The site on zeta toxin poses an awkward chemical problem. It is a helical surface where alanines, leucines and a tyrosine lie beside long, flexible polar and charged side chains, so a binder has to cover nonpolar surface without stranding polar groups away from water. The binder here is a nanobody. Every structure and every effect on binding described below is predicted by a model, and none has been measured at the bench.

Target sequence: MQAVLFIGLQASGKSSFYKDRFFSTHVRINLDQLRTRHREQKLLSVCLETDLPFVIDNTNPTRRIRSAYIAAARAARYSVIGYYFQSRVEQCLTRNRLRPKPVPDVGILSTARTLERPAFDEGFDALRYVRLTDSGFIDEEWCDAVQ

Starting nanobody: QVQLVESGGGLVQAGGSLRLSCAVSGRPVSRYNMGWFRQAPGKEREFVAGIRLDDGATYVADSAKGRFTISRDNAKNSVYLQMDSLKPEDTALYYCAAALLVFDDEPWLAEDYDYWGQGTQVTVSS

Predicted complex (target, then binder):
Amino acid sequence: MQAVLFIGLQASGKSSFYKDRFFSTHVRINLDQLRTRHREQKLLSVCLETDLPFVIDNTNPTRRIRSAYIAAARAARYSVIGYYFQSRVEQCLTRNRLRPKPVPDVGILSTARTLERPAFDEGFDALRYVRLTDSGFIDEEWCDAVQ
Amino acid sequence: QVQLVESGGGLVQAGGSLRLSCAVSGRPVSRYNMGWFRQAPGKEREFVAGIRLDDGATYVADSAKGRFTISRDNAKNSVYLQMDSLKPEDTALYYCAAALLVFDDEPWLAEDYDYWGQGTQVTVSS
């Protein structure tokens, strides 16, 4: 089973990428939609106990936050796949202001200050780099030089 | 289904020690963040101590710091609470609990724990 973690700033394309690639195959676990960590834990529990593949569609900015999901998934013998979304602050601020329900700019700036690049030593079995372009998403192999 | 059964409670004099055990069955204890909570009569359930799944870090409530120690034994599928220097205010029903997710800054939130034991009574006499 796959546990997919999205990593990136608000408005970096995470939820649109979920709809494009995972809508038919993976349960979406999104804290903004669920509103509480209690509901998040309940939905995650159902997935892990019934062998459902899922996507953690959150910003997941730090190793500490990611380690909680990774530990739970690995303990259940899931493959852990990370998708890092290109998180250029100015691009994310611009996209956010055009959304129907934008978040405050300070939220994006705060996340950007704490955002840590993912690494395989966190327990990822695979890492991917995702960029949103005018013609859609580009999904490519992770390398340390990507931004 | 994961099941949690506490044991080791009892009557002890102030300054004494007890070791509580939480036997986990149905699933490996290694799948969960484990916590101890307690509830005194007429009071809200409160966090006592927890141990994280991912790095084994422990958290102890200020009221128990330096006196209580949580530990986990994966081979015995069990979690323990060593309680030293017991005080009458430690008198409570003690619950073991399990959670899939616990974040460092909120390990004390009882709502994050999905699975609960029935509790074991600890009574500390003066």

Numbering runs sequentially along each chain and follows no antibody scheme. The starting nanobody, which the model cannot place on the target with confidence, is the current lead as we begin.

## Arg31 and Leu53

Changing Arg31 to Leu in CDR1 and Leu53 to Phe in CDR2 makes the nanobody less likely to bind, by the model. Both edits add hydrophobic surface, but neither design has a reliable pose, so there are no contacts to explain the loss. The starting sequence stays.

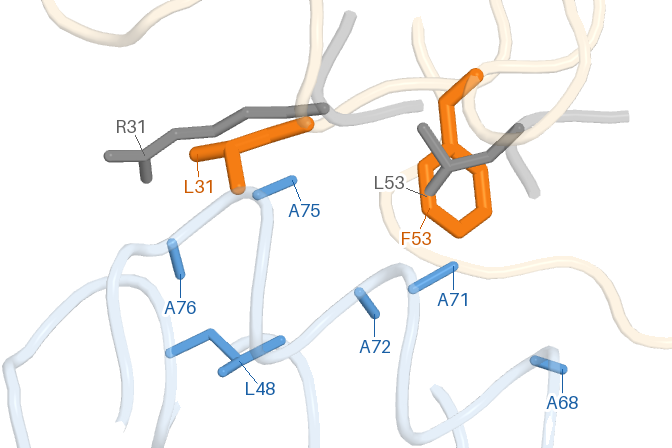
Arg31 to Leu and Leu53 to Phe, with old side chains in gray, new ones in orange, and target residues including Leu48, Ala71 and Ala75 in blue. These views use one predicted model apiece and draw its polar contacts as dashes; a bond that most other predictions lack is treated as absent in the text.

## Glu111

Glu111 to Phe, in CDR3, also lowers the predicted chance of binding. Trading a carboxylate for an aromatic ring leaves the placement unresolved and the cause unknown, and the edit is dropped.

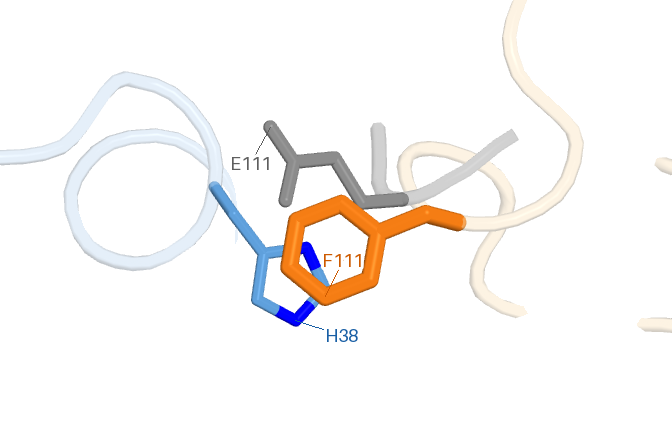
Glu111 to Phe, shown with the target's His38.

## Arg31 alone

With Arg31 to Ser, the model again finds binding less likely. A small polar residue at this CDR1 position does not settle the pose either, so Arg31 stays without a structural explanation.

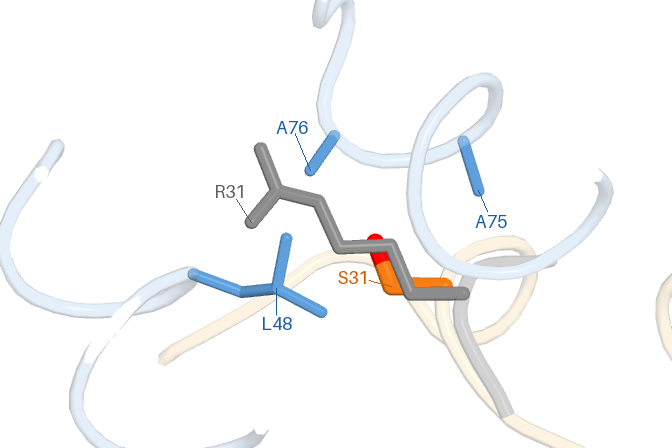
Arg31 to Ser, with the target's Leu48, Ala75 and Ala76.

## Tyr113

Tyr113 to Phe, in CDR3, is more likely to bind by the model and becomes the current lead. Only a hydroxyl is removed, yet there is now a pose from which to read contacts. Phe113 itself makes no consistent contact with the target, so the benefit may be indirect, perhaps through the way the loop folds.

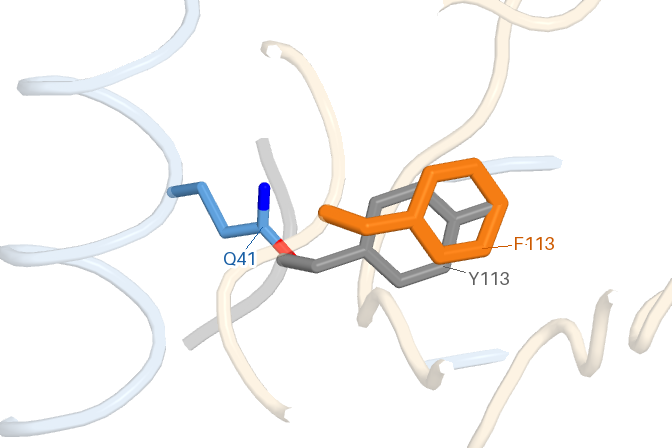
Tyr113 to Phe, with the target's Gln41.

## Val102

Val102 to Gly leaves the nanobody far less likely to bind, in the model's estimate, and is discarded. This CDR3 valine only grazes the target's Ala68, yet without it the pose becomes uncertain. So light a contact hardly explains the drop. More plausibly, glycine loosens a backbone that the branched valine restrains.

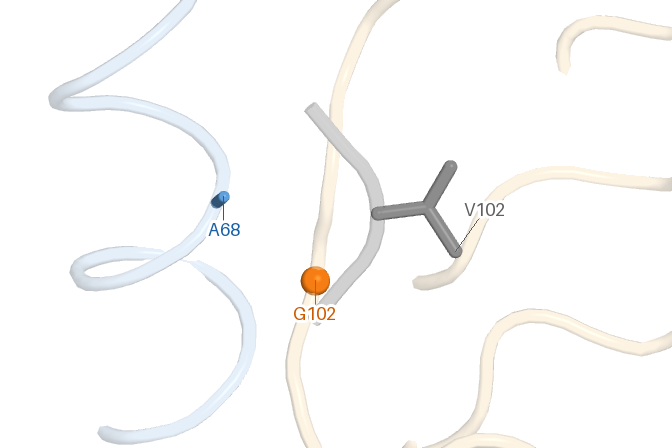
Val102 to Gly, laid onto the current lead's pose beside the target's Ala68.

## Leu100

The model rates Leu100 to Glu far less likely to bind. In the current lead, this CDR3 leucine rests against the target's Ser45, whereas the mutant cannot be placed reliably. A carboxylate is probably costly to strip of water here, and the target's nearby Glu49 may repel it. Leucine stays.

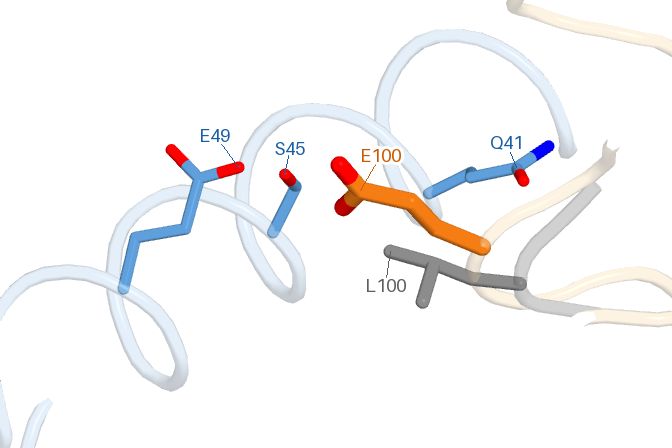
Leu100 to Glu, laid onto the current lead's pose, with the target's Gln41, Ser45 and Glu49.

## Asp114

Asp114 to His, late in CDR3, makes binding more likely by the model and is carried forward. The aspartate forms a salt bridge with the target's Lys42, and the histidine lies against the same lysine instead. An exposed salt bridge often earns little because water solvates both partners well, so close packing may be worth more here.

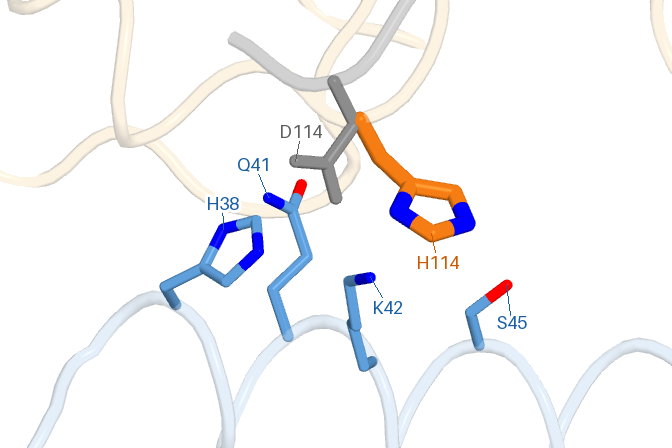
Asp114 to His, with the target's His38, Gln41, Lys42 and Ser45.

## Phe103

Phe103 to Ser is predicted to be far less likely to bind. The CDR3 ring reaches across the site, contacting the target's Arg37 on one helical stretch and Ile65, Ala68 and Tyr69 on the other. Serine cannot fill that space, and the model loses confidence in the pose. The ring looks like a hydrophobic anchor, and it is retained.

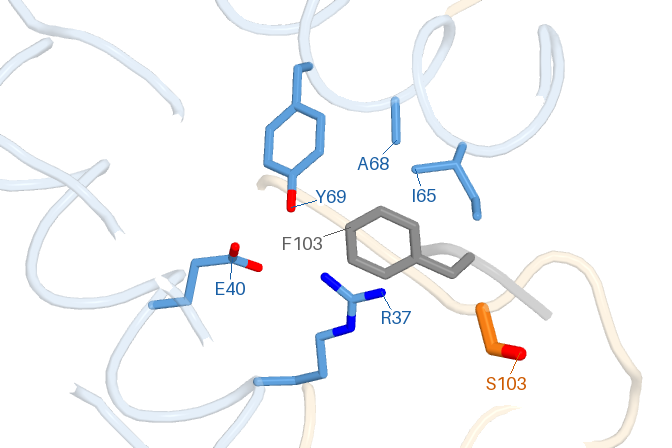
Phe103 to Ser, laid onto the current lead's pose, with target residues including Arg37, Ile65, Ala68 and Tyr69.

## Leu101 and Phe113

Together, Leu101 to Ile and Phe113 to Ala make predicted binding far less likely, and neither is kept. The nanobody's Leu101 makes a backbone hydrogen bond to the target's Gln41 and nestles among its Leu44, Ala68 and Tyr69, while Phe113 has no steady partner across the interface. The mutant has no dependable pose. Isoleucine's earlier branching could spoil the fit, or losing the ring could unsettle CDR3, and this pair cannot separate the two.

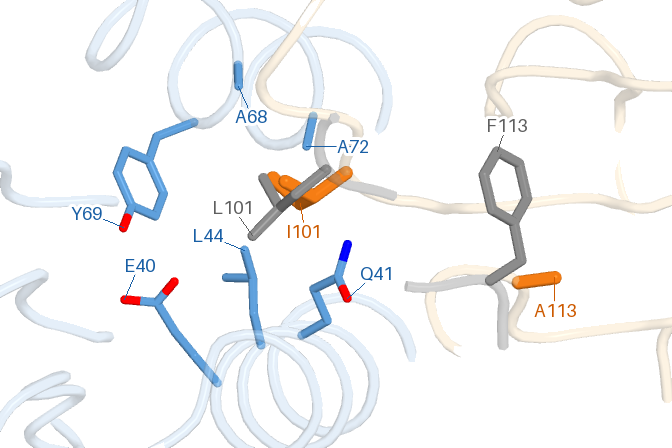
Leu101 to Ile and Phe113 to Ala, with target residues including Gln41, Leu44, Ala68 and Tyr69.

## Asp54 and Leu100

Asp54 to Ser in CDR2, combined with Leu100 to Val, is more likely to bind by the model, and both edits enter the current lead. Asp54 sits against the target's Ala71, whereas serine just brushes that residue and Ser67. Val100 keeps the backbone hydrogen bond to the target's Gln41 and the packing with Gln41 and Leu48, but exchanges Ser45 for Leu44. The nanobody's Tyr115 loses its hydrogen bond to target Ser45. Removing a charge from beside an alanine may help, though this mutant alone cannot assign the credit.

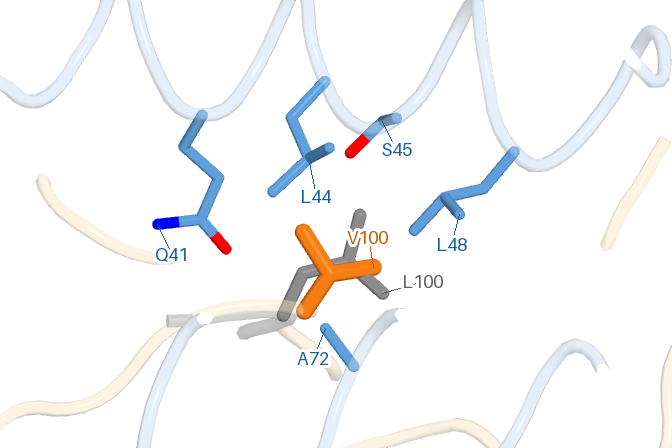
Leu100 to Val, with target residues including Gln41, Leu44, Ser45 and Leu48.

## Leu101 alone

After Leu101 to Gln, the modelled likelihood of binding falls sharply. The leucine fits against the target's Gln41, Leu44, Ala68 and Tyr69, and with glutamine no convincing pose remains. The two side chains are similar in size, so the likely trouble is a polar amide in a largely nonpolar hollow. Leu101 stays.

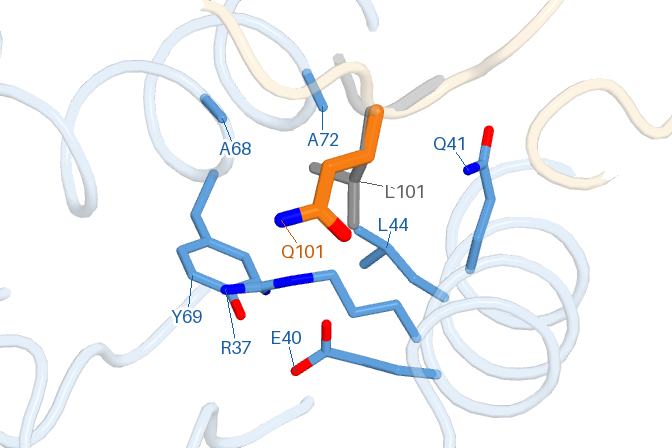
Leu101 to Gln, laid onto the current lead's pose, with target residues including Gln41, Leu44, Ala68 and Tyr69.

## His114

His114 to Lys is less likely to bind, according to the model, and is set aside. Histidine lies against the target's Gln41 and Lys42 and hydrogen bonds to Ser45, while lysine only skims Gln41, Ser45 and Val46. Repulsion from the target's Lys42 may keep the new side chain from settling.

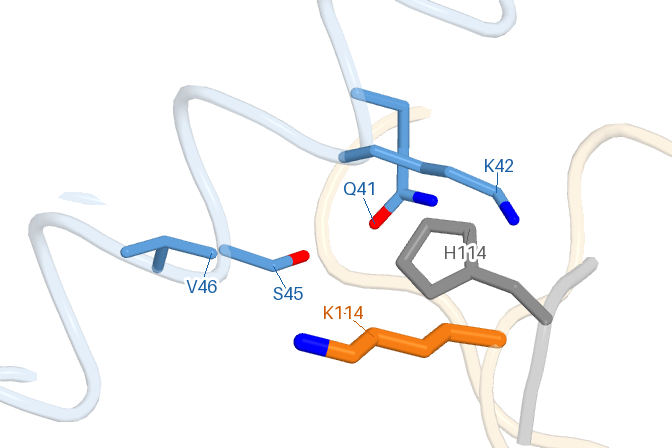
His114 to Lys, with the target's Gln41, Lys42, Ser45 and Val46.

## Ser54

Ser54 to Ala leaves the predicted chance of binding about the same. Alanine sits more snugly on the target's Ser67 but gives up the light touch on Ala71, and the nanobody's Asp104 gains a salt bridge with target Arg64. The hydroxyl seems dispensable, but with no clear gain the current lead keeps serine.

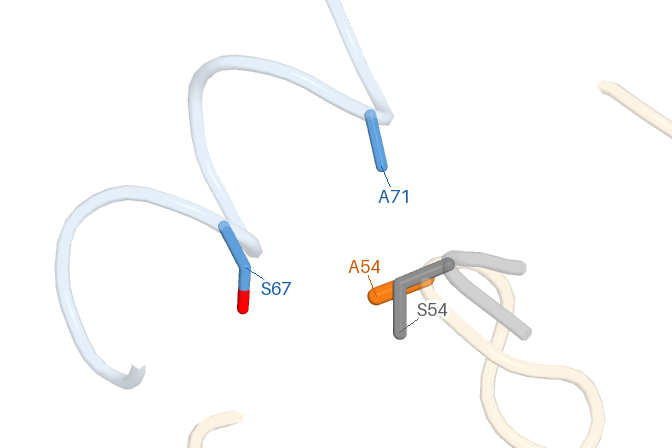
Ser54 to Ala, with the target's Ser67 and Ala71.

## Val100

Val100 to Leu, a reversion, is about as likely to bind as the current lead, by the model. Packing shifts from the target's Leu44 back to Ser45, which regains its hydrogen bond with the nanobody's Tyr115, and other contacts come and go to no net effect. Valine stays. Since either residue serves at position 100, the earlier paired gain probably comes from Asp54 to Ser.

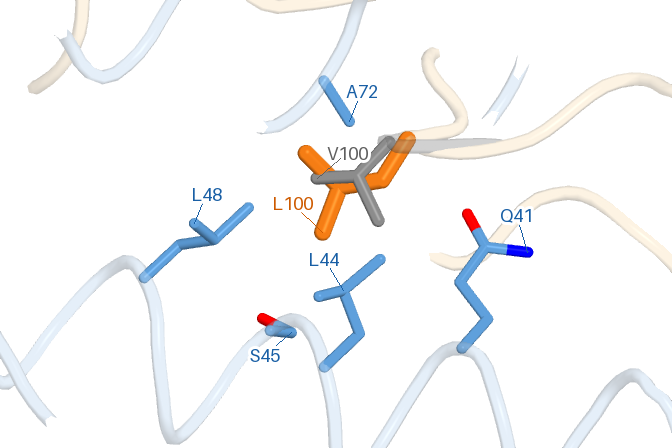
Val100 to Leu, with target residues including Gln41, Leu44, Ser45 and Leu48.

## His114 again

His114 to Ile is far more likely to bind, by the model, and becomes the current lead. Isoleucine keeps the packing with the target's Gln41 and Lys42 and gives up the hydrogen bond to Ser45. Given how aspartate, histidine and lysine fare, the position seems to prefer an uncharged surface against the methylene groups of those target side chains.

The wider interface shifts too, which may contribute. In CDR1, Arg31 now rests on target Ala75 and hydrogen bonds to its backbone, and Tyr32 hydrogen bonds to target Glu49. In CDR3, Val100 loses contact with target Leu48, and Asp105 loses its salt bridge with target Arg64.

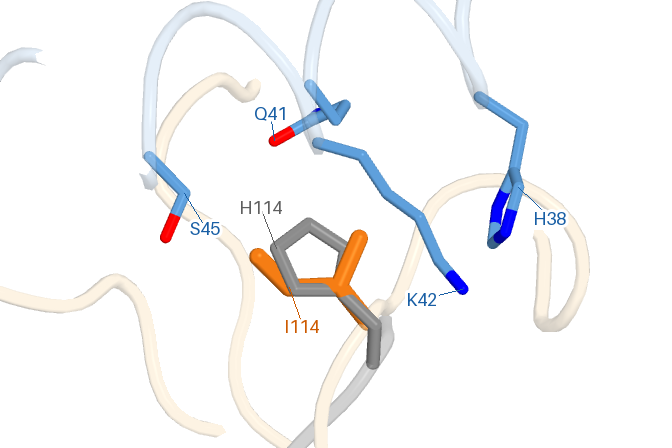
His114 to Ile, with the target's His38, Gln41, Lys42 and Ser45.

## Val102 again

Val102 to Tyr makes binding neither clearly more nor less likely in the model, so valine stays. Both side chains make only glancing contact with the target's Ala68. Tolerance of a large ring but not of glycine fits the idea that this position mainly supports the loop's shape.

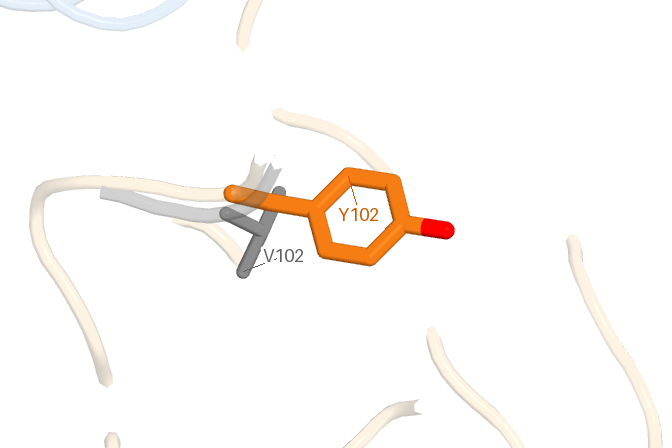
Val102 to Tyr, with no target residue near enough to be drawn.

## What this target wants

The best design is the His114 to Ile mutant, which the model finds far more likely to bind than the starting nanobody. Its net changes are Asp54 to Ser, Leu100 to Val, Tyr113 to Phe and Asp114 to Ile, and its interface is predicted with confidence.

Final sequence: QVQLVESGGGLVQAGGSLRLSCAVSGRPVSRYNMGWFRQAPGKEREFVAGIRLSDGATYVADSAKGRFTISRDNAKNSVYLQMDSLKPEDTALYYCAAAVLVFDDEPWLAEDFIYWGQGTQVTVSS

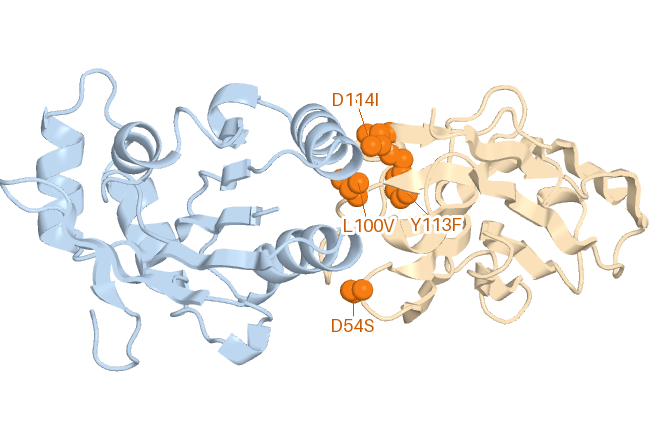
The whole final complex, with the target in pale blue, the nanobody in pale orange and the side chains that differ from the start as orange spheres.

CDR3 carries most of the modelled interface. Its Val100, Leu101 and Phe103 cover the target's Leu44, Ile65, Ala68 and Tyr69, while the backbones of nanobody residues 100, 101 and 112 hydrogen bond to target Gln41. Around this core, the nanobody's Glu106 pairs with target Arg37 and Arg64, and its Arg27, Tyr32 and Tyr115 hydrogen bond to target Glu49, though no mutant tests those side chains.

On the nanobody, the predictions favor valine or leucine at 100, leucine at 101, phenylalanine at 103 and a nonpolar isoleucine at 114. They also favor a small neutral residue at 54, phenylalanine over tyrosine at 113, and keeping Arg31 and Glu111. They argue against a charge at 114, an acid at 100, polar replacements at 101 or 103, and glycine at 102, where the loop appears to need support even though the side chain hardly meets the target.